Biochemist: The target is the CENP-V/GFA domain-containing protein from Vibrio, and the binder is a nanobody. Both are numbered sequentially along the chains shown.
Target sequence: MANTGKCLCGNVSLTVESVTGEVLACHCQSCRRWASGAFMPFNAGESIALDGVDSIKIHQSSDHGERAFCSNCGSSLYFFYKPDSTYMVSTGLFEDTSSFSLTKQIFTEEKPSFYELS
Starting nanobody: EVQLVESGGGLVQPGGSLRLSCAASGVTSRNTAMGWFRQAPGKGREFVATHKITEKKERTNYADSVKGRFTISRDNAGNSVYLQMNSLRAEDTAVYYCLFLNLESEFPTDEDLYWGQGTQVTVSS

Folding the sequences together gives this model.
């Protein structure tokens, strides 16, 4: 399904209600420590469906954010932004990326100089 | 600039009720979230409840620990948020912080987020 993504090992599947196609790149240090580069999610809204929950761990990375990842393979799954209860889902989980477009970059003042995104 | 004024905290016995209020001024956005986080001494901040208004939708979300006991609501203008807290327990003791989030962006960040100063809720016999 175009709305379902998987982690690297396949233990976790994540299904979203719709894919808007708009992708964010976050360059903050927390995202770079987590993703080894910009973290590039899309906004999946308030509801996602998960399969393989025994292989999901959640790290409370700040007062307002949680980072979910696969406990077997380490794949990032989502950042949950608590103030609006929104799942920012990793684009890397999805095989079909033809609808994705990078539309916004944030924390560009924290972006290291060794890479550029256009 | 958005400013938040909280009220309604206090001391209450277990099983009692309190109603928190938070008024936002300086709001220019049509799509907004308002809600509450709380922080008990020695612990991190904890999500309590949020009320979102977007163009055609209103949505509430609650932490599992407060579902069925707490109810979040907004006034008709959407600039004030209320938290009715019933069946209060000792573990509900915390500073409760009102929040306001501007949702005009597809990707809101903490630059769109405003916090109140906090109001103390103490549940004690």
């Amino acid at each position: 399904m175009a709305n379902t993504g998987k982690c690297l090992c396949g233990n976790v599947s994540l299904t979203v209600e719709s894919v808007t196609g708009e992708v964010l790149a976050c360059h903050c240090q927390s995202c770079r420590r987590w993703a080894s580069g910009a973290f590039m999610p899309f906004n999946a809204g308030e509801s996602i469906a998960l399969d393989g929950v025994d292989s999901i761990k959640i790290h409370q990375s700040s007062d307002h954010g949680e980072r979910a990842f696969c406990s077997n393979c380490g794949s990032s799954l989502y950042f949950f932004y608590k103030p609006d209860s929104t799942y920012m889902v990793s684009t890397g989980l999805f095989e079909d990326t033809s609808s994705f477009s990078l539309t916004k970059q944030i924390f560009t003042e924290e972006k290291p100089s060794f890479y550029e995104l256009s | 600039e958005v400013q938040l004024v909280e009220s309604g905290g206090g001391l209450v016995q277990p099983g009692g009720s309190l109603r928190l209020s938070c008024a936002a001024s300086g709001v220019t956005s049509r799509n907004t979230a308002m809600g509450w986080f709380r922080q008990a001494p020695g612990k991190g901040r904890e999500f309590v409840a949020t009320h979102k208004i977007t163009e055609k939708k209103e949505r509430t979300n609650y932490a599992d620990s407060v579902k069925g006991r707490f109810t979040i609501s907004r006034d008709n203008a959407g600039n004030s948020v209320y938290l009715q807290m019933n069946s209060l327990r000792a573990e509900d003791t915390a500073v409760y912080y009102c929040l306001f989030l501007n949702l005009e962006s597809e990707f809101p960040t903490d630059e769109d987020l405003y916090w109140g100063q906090g109001t103390q809720v103490t549940v004690s016999s």
Every structure and outcome we discuss is computed; the verdicts rest on predicted interfaces, not measured affinities.

Biochemist: The first mutant is L101D, in CDR3. Leu101 packs on the target's Tyr81, Pro83 and Asp84. What is the binding consequence of this substitution?

Structural biologist: Predicted binding is greatly reduced, so Leu101 stays. The model doesn't place Asp101 reliably, so no new contacts can be read. A likely reason is charge: an acidic side chain replaces a greasy one beside the target's own acidic Asp84.

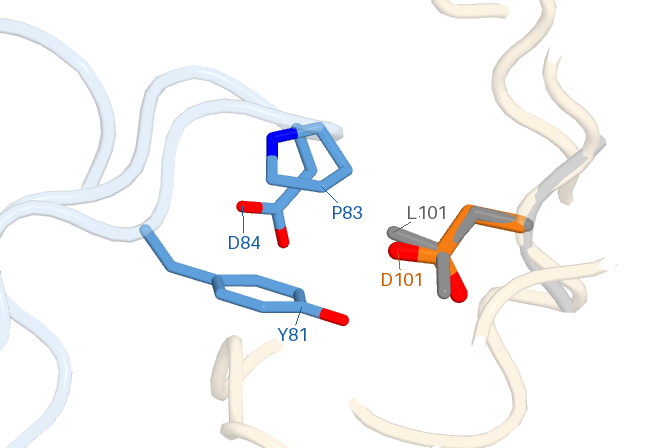
L101D laid onto the earlier design's pose, with the old side chain gray, the new one orange and the target's Tyr81, Pro83 and Asp84 blue. Dashes in these pictures mark polar contacts in a single prediction; the discussion ignores those that don't recur across predictions.

Biochemist: Next is T32N, in CDR1. Thr32 has no lasting contact with the target. Does the mutant lose or gain affinity relative to the working design?

Structural biologist: It is predicted to gain affinity, a plain improvement, and Asn32 is carried forward. Yet Asn32 doesn't settle against the target either. Elsewhere, the binder's Lys52 gains a salt bridge with the target's Asp84, and its Thr109 now packs on the target's Phe107, while the binder's Phe107 gives up packing on Val23 and Phe42. Nothing here ties the gain directly to Asn32.

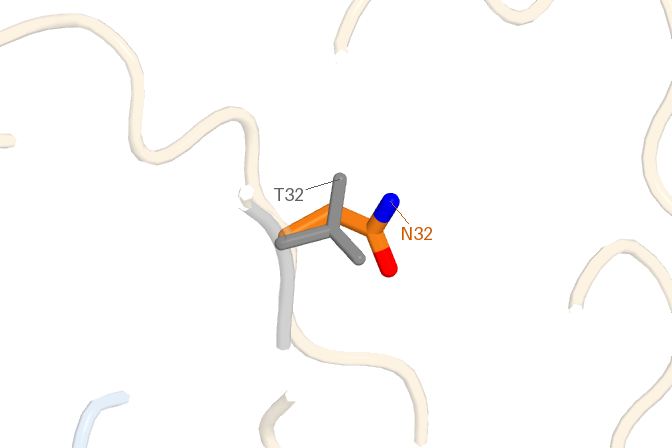
Close-up of T32N, where no target residue is close enough to be drawn.

Biochemist: Now F107I, in CDR3. The binder's Phe107 packs on the target's Leu24, Met88 and Lys104. True or false: this substitution strengthens binding?

Structural biologist: False; binding is predicted to get weaker, and Phe107 is kept. Ile107 still packs on Leu24 and Met88, and its backbone hydrogen-bonds to Lys104, but its packing on Lys104 is gone. The likely reason is that the smaller, non-aromatic side chain covers this patch less well.

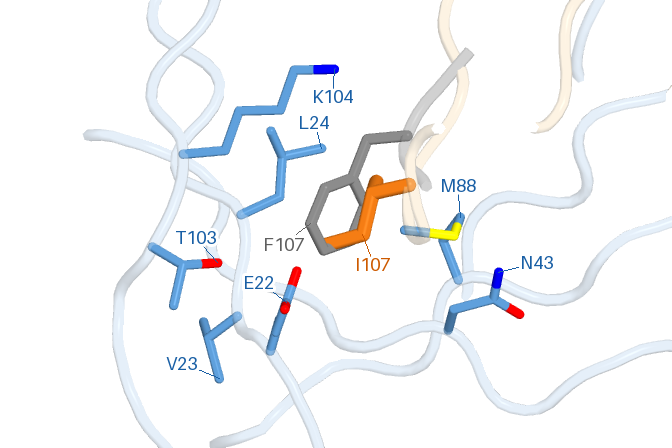
Close-up of F107I with the target's Glu22, Val23, Leu24, Asn43, Met88, Thr103 and Lys104.

Biochemist: At the same position, F107L replaces the ring that sits on Leu24, Met88 and Lys104. Does it give the target a stronger partner than the working design?

Structural biologist: No, a weaker one is predicted, so Phe107 remains. Leu107 packs on Glu22, Leu24 and Lys104 but loses Met88. It also gains a backbone hydrogen bond to Lys104, while the binder's Ser105 loses its own bond to that residue. As with isoleucine, the missing aromatic bulk is the probable cause.

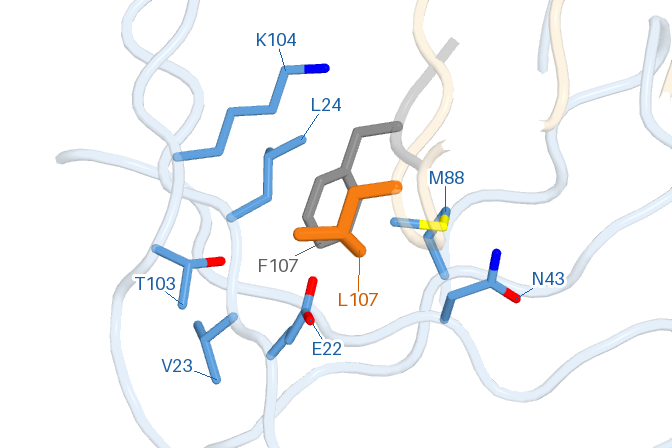
Close-up of F107L with the target's Glu22, Val23, Leu24, Asn43, Met88, Thr103 and Lys104.

Biochemist: A double mutant follows: R59N in CDR2 with L101V in CDR3. Arg59 packs on the target's Glu46 and forms a salt bridge with it; Leu101 packs on Tyr81, Pro83 and Asp84. What happens to binding?

Structural biologist: It is predicted to fall sharply, and neither substitution is kept. Asn59 still packs on Glu46 but without the salt bridge, and Val101 packs only on Pro83. The binder's Lys52 also loses its salt bridge with Asp84. Lost charge pairing and a shorter greasy side chain could both contribute; the pair can't be separated.

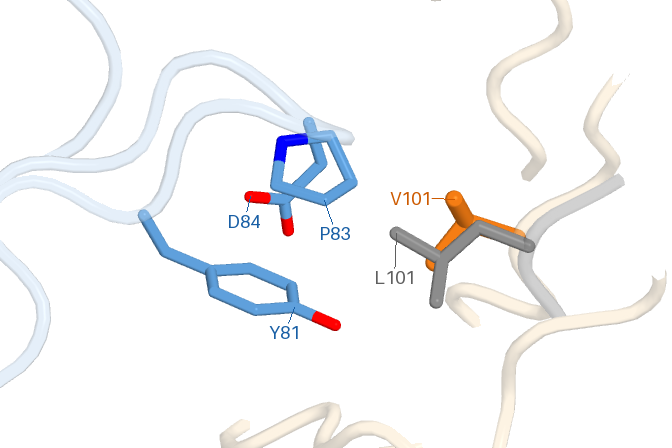
Close-up of L101V with the target's Tyr81, Pro83 and Asp84.

Biochemist: Then D110R, in CDR3. The binder's Asp110 hydrogen-bonds to the target's His64 and Tyr81 and packs on His64. Does reversing its charge lose or gain affinity?

Structural biologist: It is predicted to lose a great deal, so Asp110 stays. Arg110 turns to other partners, packing on the target's Phe107 and forming a salt bridge with the target's Glu110. That new pairing apparently doesn't make up for the lost polar contacts with His64 and Tyr81.

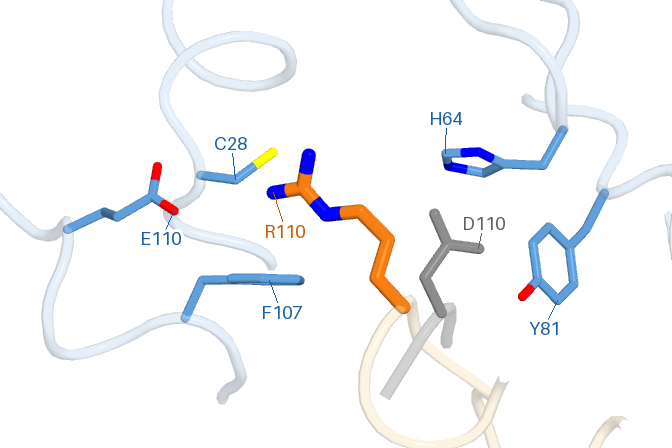
Close-up of D110R with the target's Cys28, His64, Tyr81, Phe107 and Glu110.

Biochemist: Another pair: T50V in CDR2 and E106Q in CDR3. Thr50 packs on the target's Pro83; the backbone of Glu106 hydrogen-bonds to Asn43. True or false: together they strengthen binding?

Structural biologist: False; binding is predicted to be essentially unchanged, and the working design keeps both original residues. Val50 only grazes Lys82, Pro83 and Ser85, while Gln106 keeps the backbone bond to Asn43. Since that bond doesn't come from the side chain, a neutral residue can plausibly stand in for the acid.

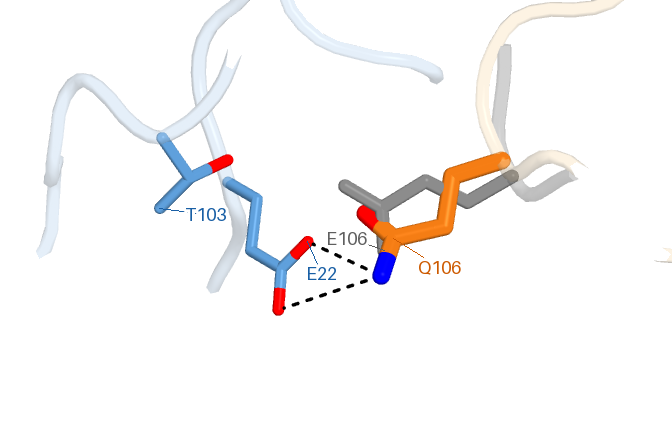
Close-up of E106Q with the target's Glu22 and Thr103.

Biochemist: P108L is also in CDR3, where Pro108 makes only light contact with the target's Tyr81 and Asp84. Is the mutant a stronger partner than the working design?

Structural biologist: No, a much weaker one is predicted, and Pro108 is retained. Leu108 has no reliable placement, and the light contacts of the proline don't explain so large a loss. Proline's rigidity may help hold the loop in shape, but that is only an inference.

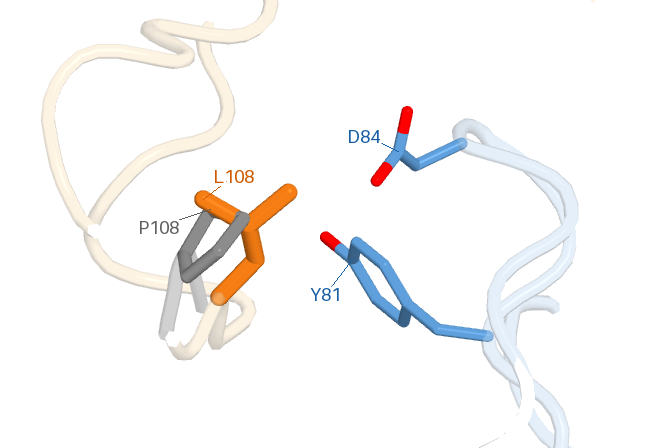
Close-up of P108L with the target's Tyr81 and Asp84.

Biochemist: Two CDR3 substitutions come together next, L103V and F107Y. Leu103 lightly touches the target's Asp84, and the binder's Phe107 packs on Leu24, Met88 and Lys104. What is the consequence?

Structural biologist: Reduced binding is predicted, so both originals stay. Val103 touches Asp84 just as lightly. Tyr107 keeps all the packing of Phe107, and its side chain adds a hydrogen bond to the backbone of Glu22. Meanwhile Ser105 loses its bond to Lys104, and the binder's Arg45 lets go of Asp63. Those losses may matter, but the blame can't be divided.

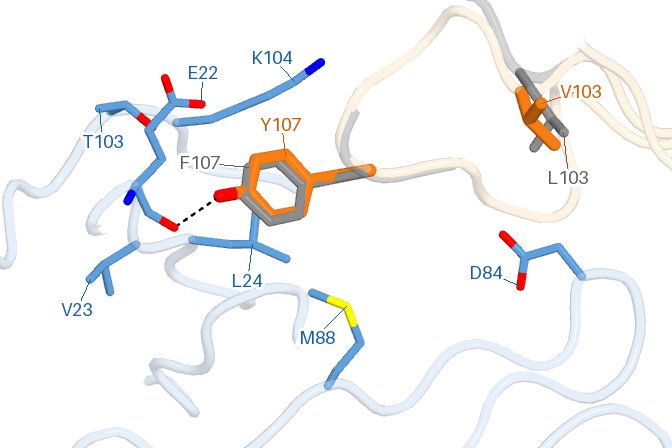
Close-up of F107Y and L103V with the target's Glu22, Val23, Leu24, Asp84, Met88, Thr103 and Lys104.

Biochemist: Here T50V is tried alone, with Thr50 packing on the target's Pro83. Does it lose or gain affinity?

Structural biologist: Neither is predicted, and Thr50 stays. Val50 skims Lys82, Pro83 and Ser85, and Lys52 exchanges its salt bridge with Asp84 for packing on the same residue. Valine is close to threonine in size, which may be why this edge of the interface tolerates it.

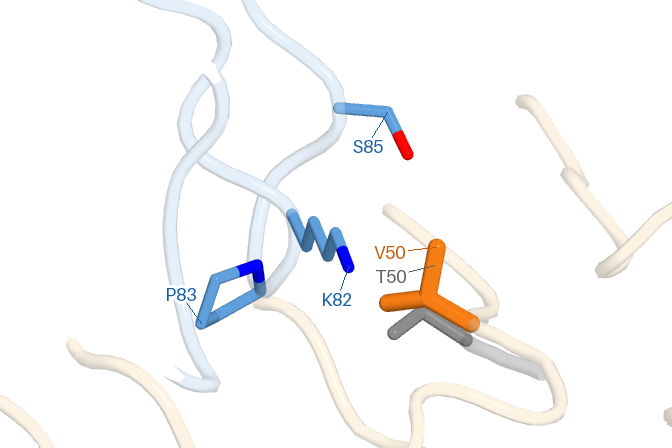
Close-up of T50V with the target's Lys82, Pro83 and Ser85.

Biochemist: A33N is in CDR1, where Ala33 just brushes the target's Pro83. True or false: it strengthens binding?

Structural biologist: True, binding is predicted to improve plainly, and Asn33 joins the working design. Its side chain hydrogen-bonds to the backbone of Pro83, and the binder's Asn61 gains a hydrogen bond to the target's Glu46. A longer side chain than alanine's probably makes better use of the space near Pro83.

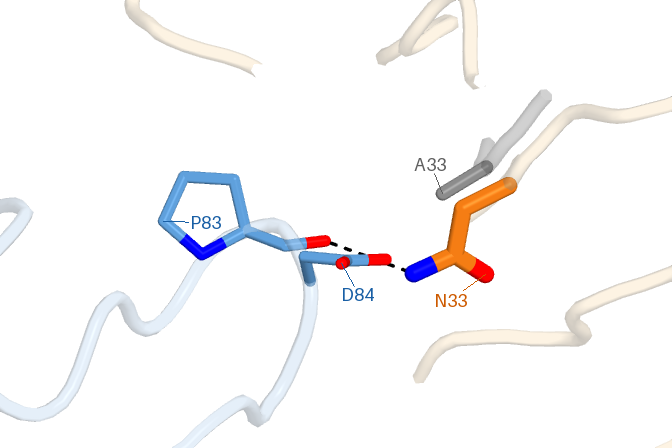
Close-up of A33N with the target's Pro83 and Asp84.

Biochemist: Now N33V is paired with K57G, in CDR2. Asn33 holds that hydrogen bond to the backbone of Pro83; Lys57 lightly touches the target's Glu46. Does the target get a stronger partner?

Structural biologist: Yes, a plainly stronger one is predicted, and both substitutions are carried forward. Val33 only skims Pro83 and Asp84, and Gly57 has no lasting contact. Lys52 now also packs on Asp84. So the hydrogen bond from Asn33 isn't indispensable, but the contacts don't show which substitution brings the gain.

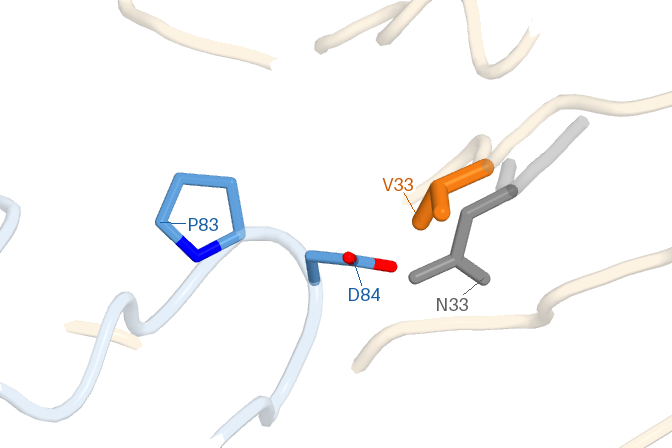
Close-up of N33V with the target's Pro83 and Asp84.

Biochemist: K52R, in CDR2, keeps the positive charge. Lys52 forms salt bridges with the target's Glu46 and Asp84, hydrogen-bonds to the backbone of Asp84 and packs on it. How does binding respond?

Structural biologist: It is predicted to weaken, so Lys52 stays. Arg52 keeps both salt bridges but loses the hydrogen bond and the packing, and Asn61 loses its bond to Glu46. Arginine's larger head group probably fits less well here, so charge alone doesn't seem to be enough.

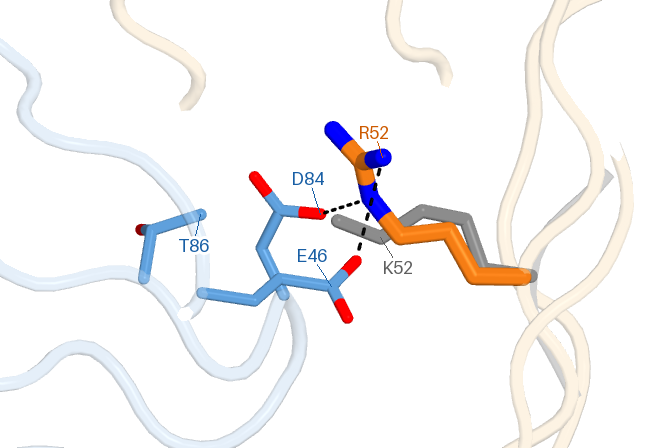
Close-up of K52R with the target's Glu46, Asp84 and Thr86.

Biochemist: R59I comes with F107W. Arg59 packs on and salt-bridges the target's Glu46; the binder's Phe107 covers Leu24, Met88 and Lys104. Does the pair lose or gain affinity?

Structural biologist: It is predicted to lose affinity, and neither is adopted. Ile59 packs on Glu46 without the salt bridge. Trp107 spreads further, reaching Phe42 and Asn43 as well as the earlier residues. Losing a charge opposite Glu46 is a plausible cost, but the larger ring may carry one too.

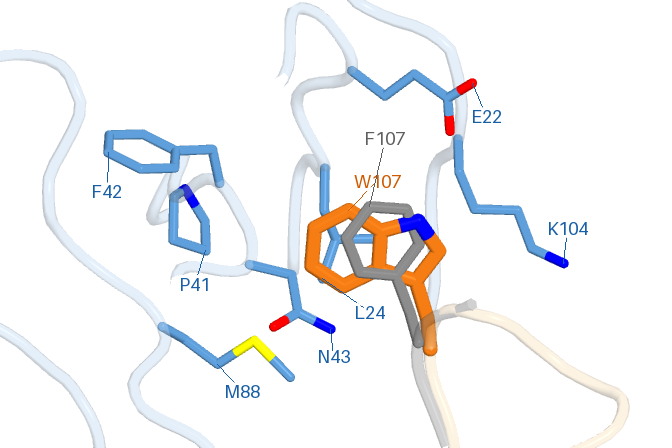
Close-up of F107W with the target's Glu22, Leu24, Pro41, Phe42, Asn43, Met88 and Lys104.

Biochemist: E106K and D110V are both in CDR3. Glu106 sits near the target's Glu22, a like charge, and its backbone bonds to Asn43. Asp110 hydrogen-bonds to His64 and Tyr81. True or false: the pair strengthens binding?

Structural biologist: False; binding is predicted to get much weaker, and both acids remain. Lys106 gains a salt bridge with Glu22 and keeps the backbone bond. Val110 packs on the target's Phe107 but can't replace the polar contacts with His64 and Tyr81. That loss is the likelier culprit, though the two weren't separated.

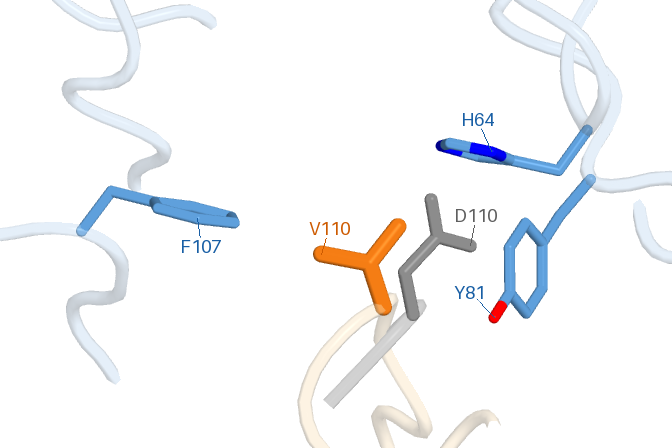
Close-up of D110V with the target's His64, Tyr81 and Phe107.

Biochemist: T50P is combined with E111N, in CDR3. Thr50 grazes the target's Pro83 and Ser85; Glu111 lies near Glu109, another like charge. Is this a stronger partner?

Structural biologist: No, an equivalent one is predicted, so the working design is unchanged. Pro50 still grazes Pro83, and Asn111 lightly touches the target's Phe107. Relieving the repulsion near Glu109 brings no visible net benefit, perhaps because it was weak to begin with.

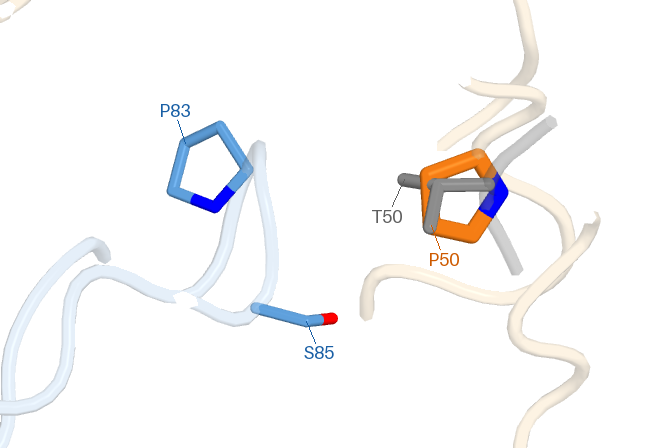
Close-up of T50P with the target's Pro83 and Ser85.

Biochemist: T109M is in CDR3. The backbone of Thr109 hydrogen-bonds to the target's Tyr81, and the residue packs on the target's Phe107. What follows from the substitution?

Structural biologist: Reduced binding is predicted, and Thr109 stays. Met109 packs on Tyr81, Met88 and Ile106, but the backbone bond is lost, as is Asn61's bond to Glu46. The bulkier side chain probably disturbs its surroundings more than its extra greasy contact repays.

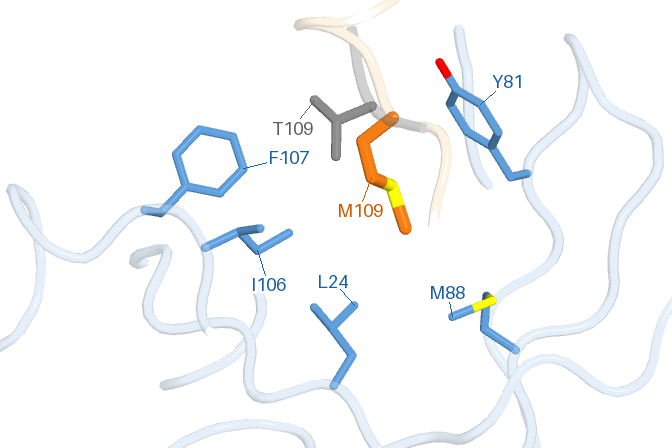
Close-up of T109M with the target's Leu24, Tyr81, Met88, Ile106 and Phe107.

Biochemist: E106L removes the acid near the target's Glu22, at the residue whose backbone bonds to Asn43. Does it lose or gain affinity?

Structural biologist: Neither is predicted, so Glu106 stays. Leu106 packs on Glu22 and Asn43 and keeps the backbone bond. That shared bond may be why the side chain matters so little here.

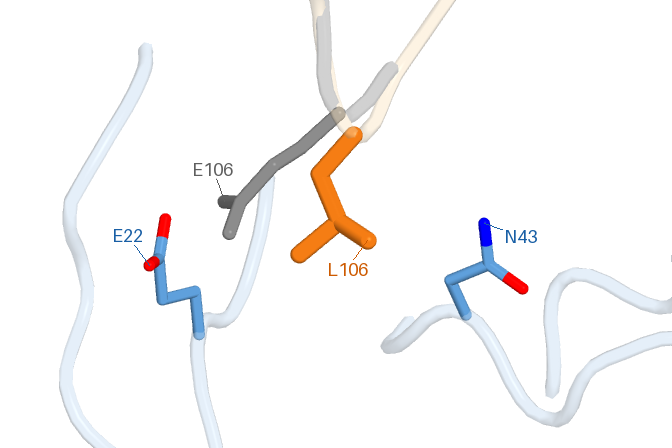
Close-up of E106L with the target's Glu22 and Asn43.

Biochemist: Which design stands at the end?

Structural biologist: The one carrying T32N, A33V and K57G relative to the start, with Val33 reached by way of Asn33. It is predicted to be far better than the starting nanobody.
Final design: EVQLVESGGGLVQPGGSLRLSCAASGVTSRNNVMGWFRQAPGKGREFVATHKITEKGERTNYADSVKGRFTISRDNAGNSVYLQMNSLRAEDTAVYYCLFLNLESEFPTDEDLYWGQGTQVTVSS

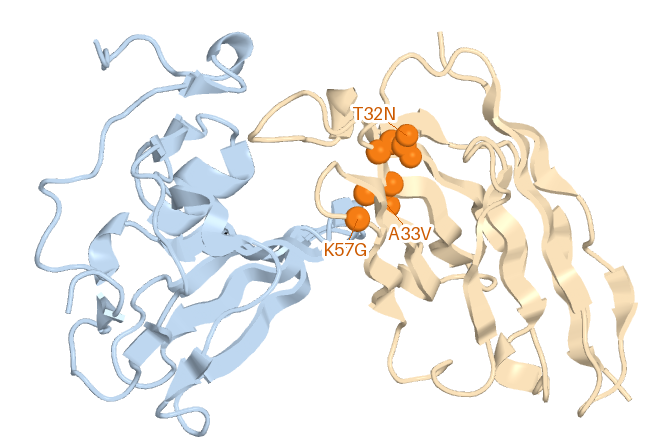
The whole final complex, with the target pale blue, the binder pale orange and the side chains that differ from the start shown as orange spheres.

Biochemist: What does this target want from a binder?

Structural biologist: The predictions favor a greasy CDR3 core with polar anchors around it. Position 107 wants phenylalanine over the target's Leu24, Met88 and Lys104: isoleucine and leucine each fall short alone, while tyrosine and tryptophan were seen only in weaker pairs. Position 101 wants a greasy side chain against Tyr81 and Pro83, and an acid there should be avoided. Position 110 wants aspartate facing His64 and Tyr81; arginine is much worse, and valine looks poor, though it was tested only in a pair.

In CDR2, lysine suits position 52, beside Glu46 and Asp84, better than arginine. Arginine at 59 probably helps by pairing with Glu46, but both replacements came with other changes. Keep Pro108, and avoid bulky methionine at 109. Positions 50 and 106 are forgiving. In CDR1, Asn32 and a side chain larger than alanine at 33 are favored, although the contacts only partly explain why.